# Nanobody edits against the redox-active protein YtxJ

Target, the bacillithiol system redox-active protein YtxJ from an Acidobacteriaceae bacterium (possibly a single domain): MFRWGRTEAQNVPELTTVQDYEALLSRDLAIVFKHSPACVGSWLAHATVSQFLKSQPETAVYLVCVRRHRDLSRHIADHTGVQHASPQVLVFRKGQVVKTASHDQITPELLASVRESV

Starting nanobody (VHH, 126 residues): QVQLQESGGGLVQAGGSLRLSCAASGGTSSIVIMAWFRQAPGKAREFAAGIVWNGDYSDYEDSVKGRFTISRDNAKNTMYLQMNSLKPEDTAVYYCAAQVRTKSSSPYDPKDYLYWGKGTQVTVSS

Backbone model:
Amino acid sequence: MFRWGRTEAQNVPELTTVQDYEALLSRDLAIVFKHSPACVGSWLAHATVSQFLKSQPETAVYLVCVRRHRDLSRHIADHTGVQHASPQVLVFRKGQVVKTASHDQITPELLASVRESV
Amino acid sequence: QVQLQESGGGLVQAGGSLRLSCAASGGTSSIVIMAWFRQAPGKAREFAAGIVWNGDYSDYEDSVKGRFTISRDNAKNTMYLQMNSLKPEDTAVYYCAAQVRTKSSSPYDPKDYLYWGKGTQVTVSS
Repeated sequence: MFRWGRTEAQNVPELTTVQDYEALLSRDLAIVFKHSPACVGSWLAHATVSQFLKSQPETAVYLVCVRRHRDLSRHIADHTGVQHASPQVLVFRKGQVVKTASHDQITPELLASVRESV
Repeated sequence: QVQLQESGGGLVQAGGSLRLSCAASGGTSSIVIMAWFRQAPGKAREFAAGIVWNGDYSDYEDSVKGRFTISRDNAKNTMYLQMNSLKPEDTAVYYCAAQVRTKSSSPYDPKDYLYWGKGTQVTVSS
């Protein structure tokens, strides 16, 4: 049984299969975060998402490692019609993409806005 | 303008622990990533662990995962590396390094780090 000796701030659960992705779409609010460890930009985006999840632990937020799970990453792009990017955040409400952001657009302000209702 | 100073190296028996510190001074508000690199005799300098300076993300080279923990105290402008279950293969000079830019840069490539400490020797005997 493997456990990361990490701080709780890095515990963004990972999606690894299309089945788990599709199950996520039944939620009222879900966030999918596409990540690659290969660049500093992805590290900064990951840090932003982790701090959001720490402050909002009830939000369904899931990570896709685009290098380890390329087929899942491709499936998500095909399914949503959103062009692939990494880092990228996709916000789903009741299975529909309502917001996306890539690279420098992944900000604390953007993530804070996803829980607001008008 | 950023100055980095390592401390905490030394000689330790295999299975032992050491804690390295890296104190940063000068224009530290520009730092985006800090990392520990290590260089064993006759080998290239390699990434060991790195951390986002103002955020909650870190990563490790595979051979140290589960044994090493990187952390920071931004109030003291200091990064730490807790090294547990040390092995003779961990023997190296350990360097603290900092990046100040994100464009077209890798957290794992030493060429993308602008600021470096002088290094601290870690020697693990069997």

The site centred on a target helix bearing V40, W43, L44, H46 and A47, with P37 and C39 in the preceding loop. The nanobody met it with I33 in CDR1, F47 in the framework, V52, Y57 and D59 in CDR2, and T102, S105, P107 and Y108 in CDR3. Numbering is sequential along each chain and follows no antibody scheme.

All structures and binding effects were computed, and none was measured. Each candidate carried one nanobody edit and was compared with the baseline, the best design up to that point.

## I to E at position 33

Changing I to E at position 33 was predicted to be strongly destabilizing for binding. In CDR1, I33 had rested against target V40 and W43, and with glutamate the complex could not be modelled reliably. A carboxylate was probably costly to bury against these nonpolar side chains. I33 stayed.

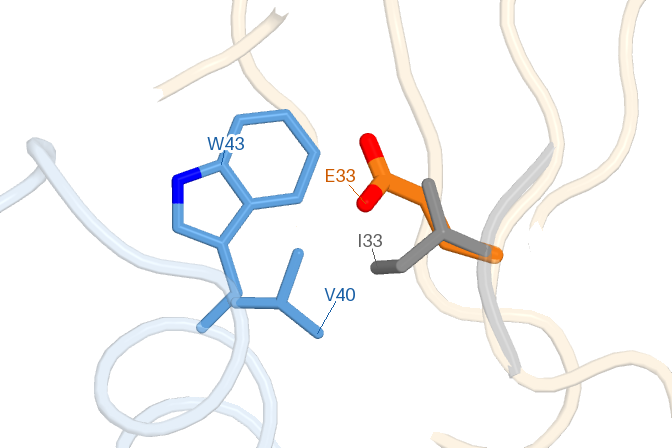
I to E at position 33, overlaid on the baseline pose near target V40 and W43, with the old side chain gray, the new one orange and target residues blue. Each close-up shows one of several predicted models, with close polar atoms joined by dashes; the text counts only contacts that most of the models share.

## D to H at position 59

For D to H at position 59, the computed binding verdict was favorable. The CDR2 aspartate had contacted target W43. Histidine kept that contact and reached target P37, while nanobody Y57 gained contact with target H35. A largely neutral ring plausibly suited the proline and tryptophan surfaces better than a negative charge did. H59 entered the baseline.

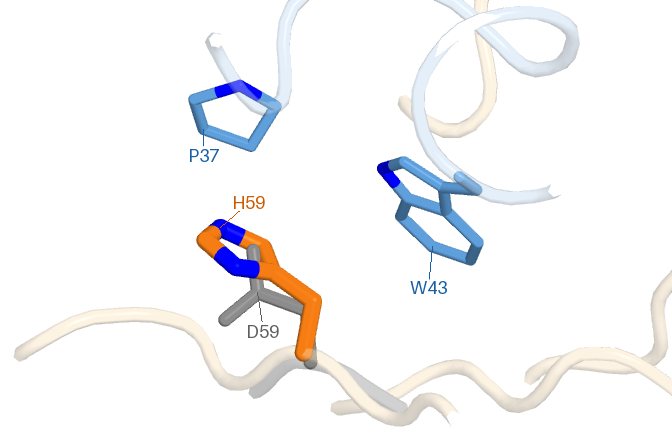
D to H at position 59, with target P37 and W43.

## I to E at position 33

With I to E at position 33, now on the H59 baseline, predicted affinity fell sharply. The contacts of I33 with target V40 and W43 again gave way to an uncertain placement, so H59 evidently did not offset a charge on this hydrophobic patch. The edit was dropped.

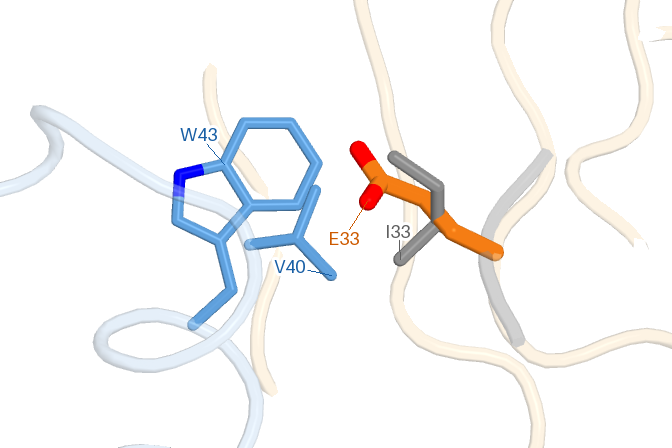
I to E at position 33, overlaid on the baseline pose near target V40 and W43.

## D to P at position 56

The candidate with D to P at position 56 was predicted to stabilize binding. In CDR2, D56 had only grazed target Q10, A47, S50, Q51 and K54, whereas proline settled against A47, S50 and Q51. Its compact nonpolar ring may have fitted the helix surface better, and its restricted backbone may have steadied the loop. P56 joined H59 in the baseline.

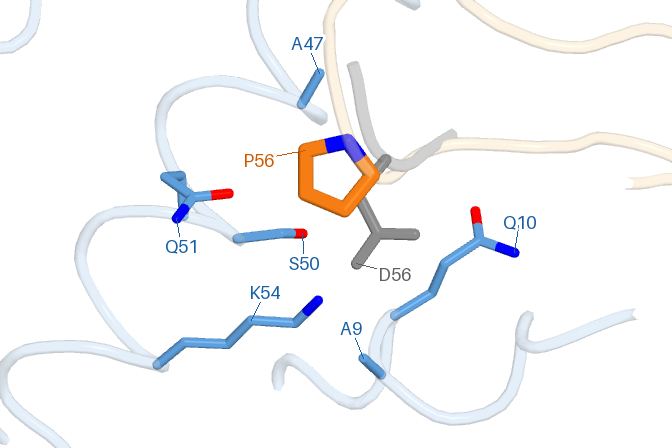
D to P at position 56, with target Q10, A47, S50, Q51 and K54.

## S to T at position 58

S to T at position 58 drew a neutral verdict in the binding prediction. The CDR2 serine had brushed target T7. Threonine hydrogen-bonded to target Q10, including through the backbone, and nanobody T102 picked up contact with target V40. Hydrogen bonds at an interface edge often just replace bonds to water, which could explain the lack of benefit. S58 was kept.

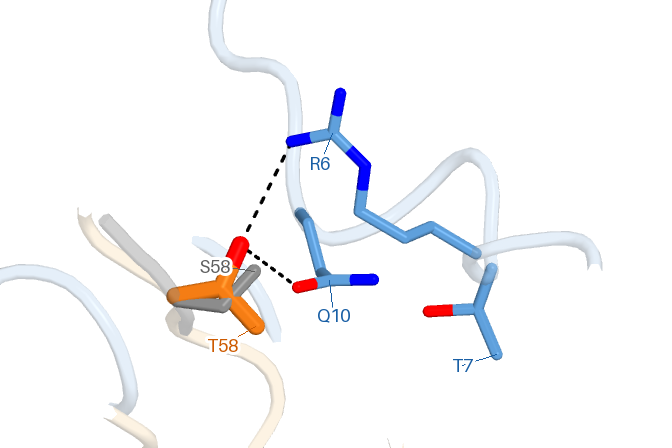
S to T at position 58, with target R6, T7 and Q10.

## V to M at position 32

Predicted affinity was about the same after V to M at position 32. In CDR1, V32 had sat against target L44, which the longer methionine only skimmed. That contact seemed to contribute little, and the flexible chain could presumably bend aside. The baseline kept V32.

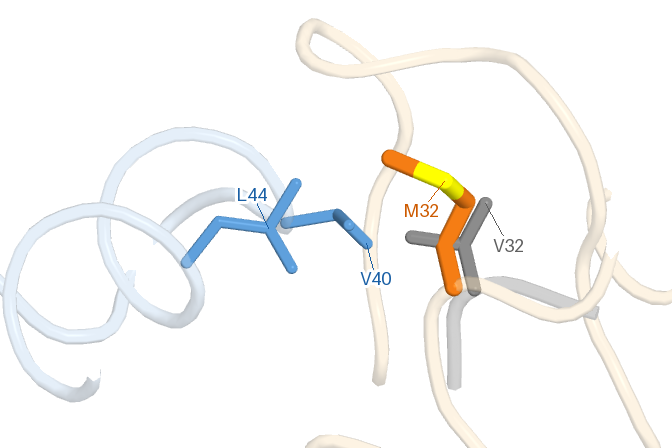
V to M at position 32, with target V40 and L44.

## Q to F at position 99

Changing Q to F at position 99 was computed to be neutral for binding. The CDR3 glutamine had made only glancing contact with target V40. Phenylalanine lay against it, and nanobody Y108 gained a hydrogen bond to target W43. These added contacts brought no clear advantage, for reasons the model left open, and the edit was not adopted.

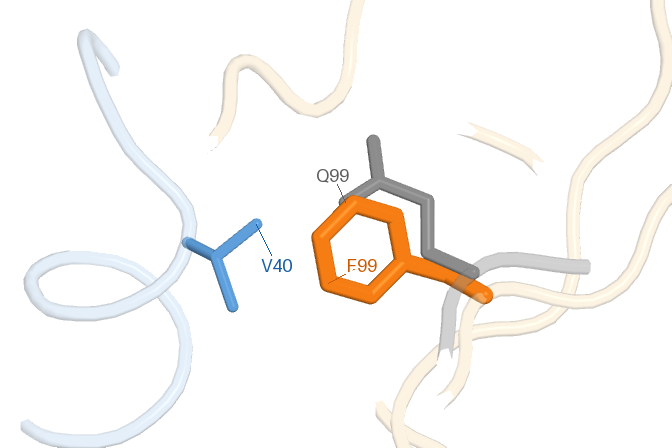
Q to F at position 99, with target V40.

## I to W at position 33

For I to W at position 33, the predicted binding verdict was strongly unfavorable. Isoleucine had fitted against target V40 and W43, but tryptophan yielded no dependable binding arrangement. Together with the glutamate results, this suggested that the position needed both nonpolar character and modest size. I33 remained.

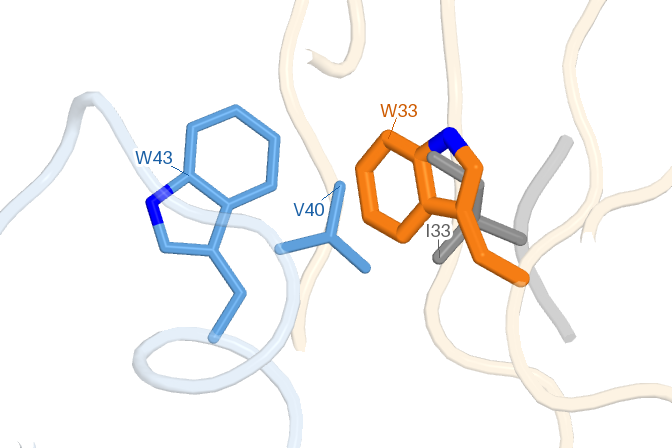
I to W at position 33, with target V40 and W43.

## Y to N at position 57

Predicted affinity dropped steeply with Y to N at position 57. This CDR2 tyrosine had spanned target H35, W43, H46 and A47, and with asparagine the nanobody's placement became uncertain. A short polar amide probably could not replace the broad ring surface. Y57 was retained.

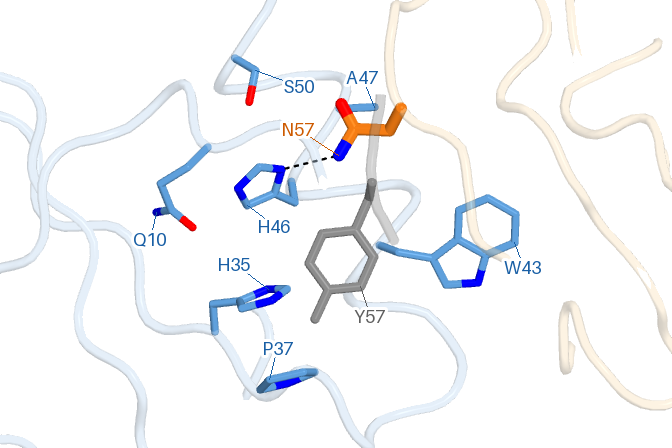
Y to N at position 57, with target residues including H35, W43, H46 and A47.

## Y to N at position 108

The candidate with Y to N at position 108 was predicted to destabilize binding. In CDR3, Y108 had hydrogen-bonded to the backbone of target P37 and lain against P37, A38 and W43. Asparagine held no consistent contact with the target, although nanobody P107 gained one with A38. The position appeared to need tyrosine's reach, though this edit could not separate the value of its ring from that of its hydroxyl. Y108 stayed.

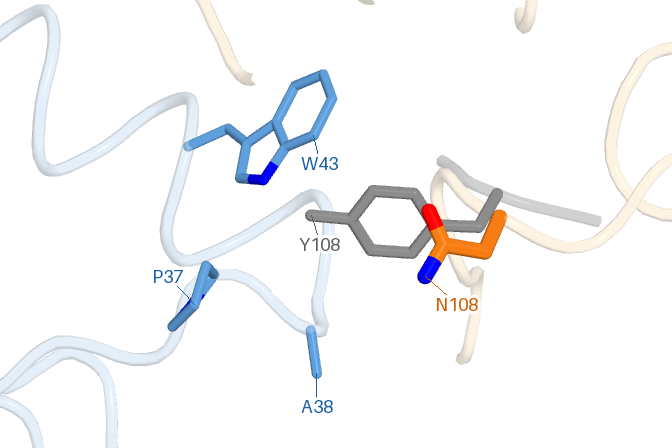
Y to N at position 108, with target P37, A38 and W43.

## V to L at position 52

V to L at position 52 received an unfavorable computed verdict. The CDR2 valine had contacted target W43, L44 and A47, and leucine kept only W43 and L44. Nanobody Y57 also lost A47, while Y108 lost both its packing and its hydrogen bond with target P37.

New contacts did not compensate: nanobody Y57 hydrogen-bonded to target H35, and nanobody T102 and P107 met target L44 and A38, respectively. The longer side chain probably disturbed a close fit across the interface. V52 was kept.

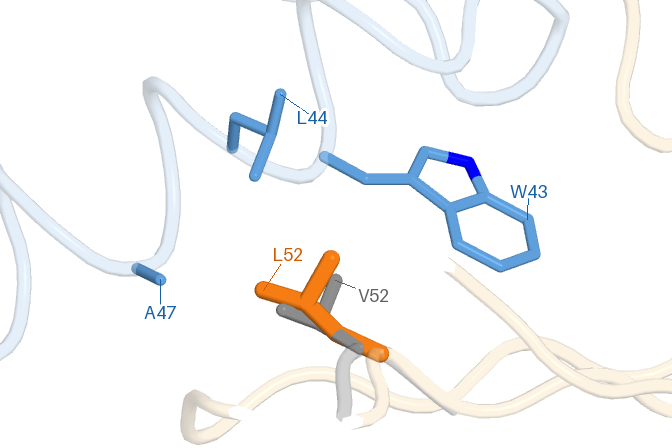
V to L at position 52, with target W43, L44 and A47.

## Y to V at position 57

With Y to V at position 57, predicted affinity was greatly diminished. Valine kept tyrosine's contacts with target H46 and A47 but lost H35 and W43. The nanobody shifted on the target, and its Y108 no longer lay against target P37. A small nonpolar group apparently could not bridge the same surface, so the baseline was unchanged.

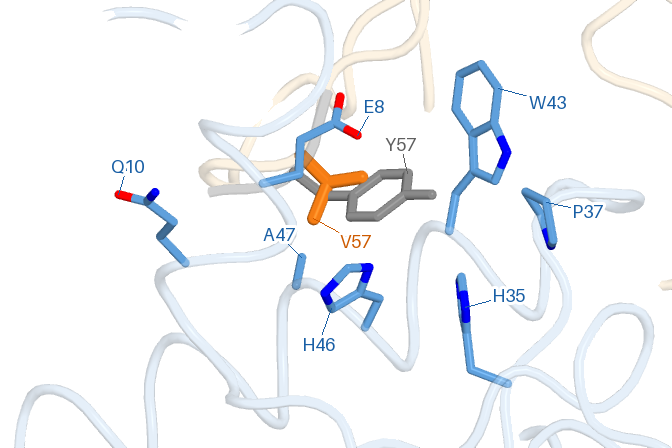
Y to V at position 57, with target residues including H35, P37, W43, H46 and A47.

## P to N at position 56

Changing P to N at position 56 was modelled as destabilizing for binding. Asparagine traded proline's close fit against target A47, S50 and Q51 for a hydrogen bond to Q51. Since proline had outperformed both aspartate and its uncharged counterpart, its advantage probably came from shape or rigidity and not simply from removing a charge. P56 stayed.

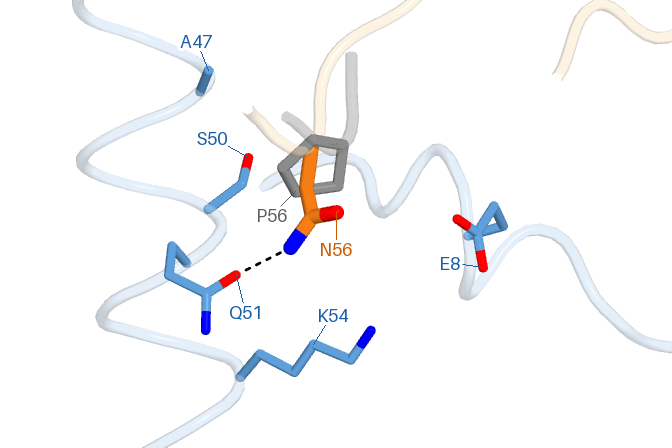
P to N at position 56, with target residues including A47, S50, Q51 and K54.

## V to A at position 32

For V to A at position 32, the predicted binding verdict was neutral. Valine's contact with target L44 gave way to faint contacts with V40 and L44. As with methionine, loosening it cost little, which suggested a minor role for this side chain. The edit was not carried forward.

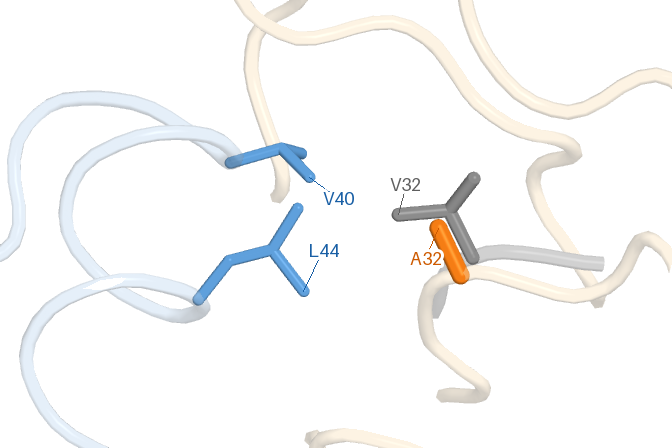
V to A at position 32, with target V40 and L44.

## V to F at position 32

Computed affinity fell far below the baseline with V to F at position 32. Where valine had met target L44, phenylalanine left the model unable to place the nanobody with confidence. Given that alanine and methionine were tolerated, the likely problem was a bulky, rigid ring crowding the interface or distorting CDR1. V32 remained.

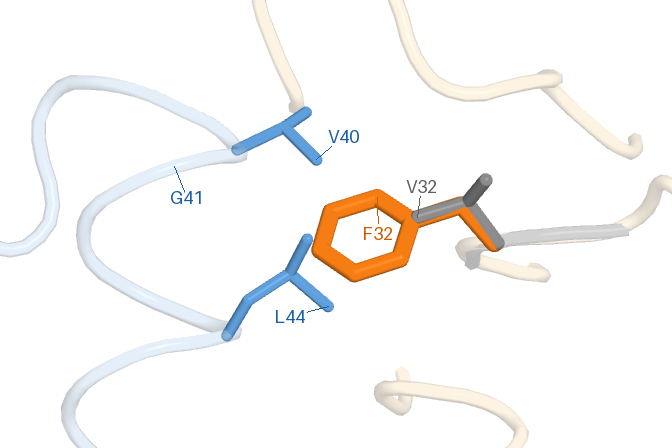
V to F at position 32, overlaid on the baseline pose near target V40, G41 and L44.

## Y to I at position 57

The candidate with Y to I at position 57 was predicted to destabilize binding severely. Like valine, isoleucine held target H46 and A47 but missed H35 and W43. Nanobody H59 lost target P37, while nanobody P107 gained target A38. Neither an amide nor a branched aliphatic chain had replaced tyrosine, pointing to a need for its long, flat ring. Y57 was kept.

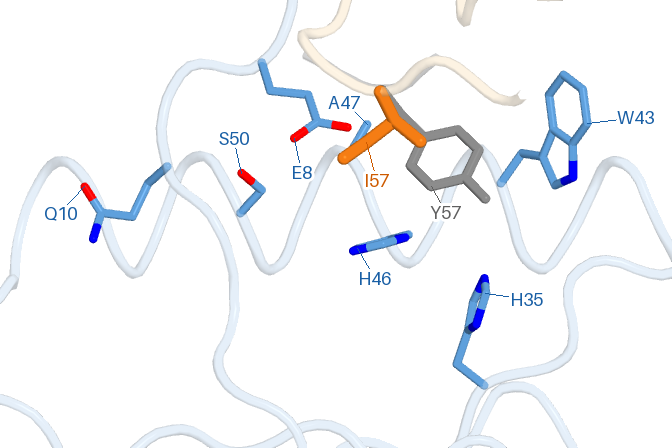
Y to I at position 57, with target residues including H35, W43, H46 and A47.

## Q to N at position 99

Q to N at position 99 earned a favorable verdict in the binding prediction. Glutamine had grazed target V40, and asparagine made no lasting target contact. Nearby, however, nanobody V100 came to rest against V40, and K103 formed a backbone-to-backbone hydrogen bond with it. Nanobody P56 also gained target Q10, while Y57 lost target H35.

The benefit seemed indirect: the shorter side chain may have let CDR3 settle around V40. That would also fit the neutral result of phenylalanine, which touched V40 itself. N99 entered the baseline.

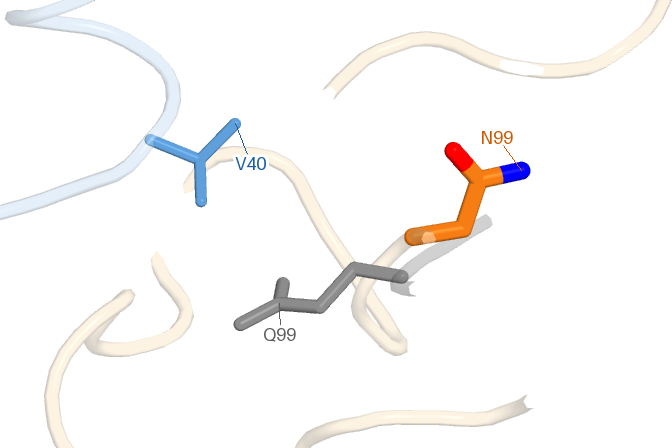
Q to N at position 99, with target V40.

## The resulting design

The best design combined D to P at position 56, D to H at position 59 and Q to N at position 99. Its predicted binding was far better than that of the starting nanobody, and its interface was modelled with confidence.

Final sequence: QVQLQESGGGLVQAGGSLRLSCAASGGTSSIVIMAWFRQAPGKAREFAAGIVWNGPYSHYEDSVKGRFTISRDNAKNTMYLQMNSLKPEDTAVYYCAANVRTKSSSPYDPKDYLYWGKGTQVTVSS

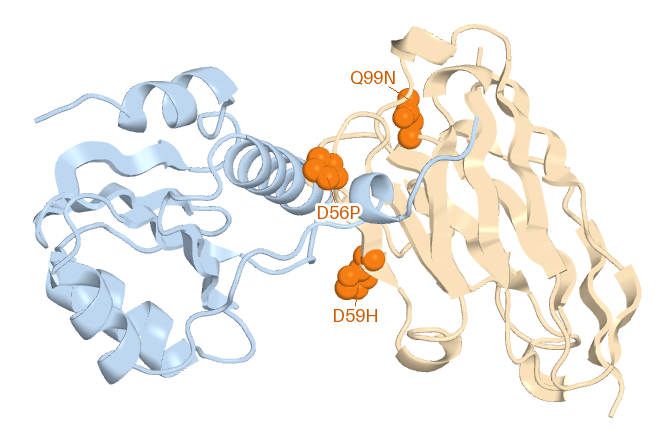
The whole final complex, with the target pale blue, the nanobody pale orange and side chains that differ from the start as orange spheres.

## What the target wants from a binder

The predictions favored a closely fitted, mostly nonpolar surface around target V40, W43 and L44. That meant compact branched side chains at nanobody positions 33 (isoleucine) and 52 (valine), and tyrosines at 57 and 108 reaching W43 from the H46 and P37 sides. They also preferred rings to aspartates in CDR2: proline at 56 against the target helix, and histidine at 59 against target P37 and W43.

In CDR3, they favored a short asparagine at 99, with neighboring residues making the contacts. In the final model, nanobody K103 and S105 hydrogen-bonded to the backbone of target V40, and K103 also formed a salt bridge with target D104. Those residues, like nanobody F47 and P107 against target W43, were never edited, so their individual importance remained untested.

The predictions argued against negative charge or a large ring at 33, a longer side chain at 52, a bulky aromatic at 32, and smaller replacements for either tyrosine. Extra contacts alone, as with threonine at 58 or phenylalanine at 99, did not improve predicted binding.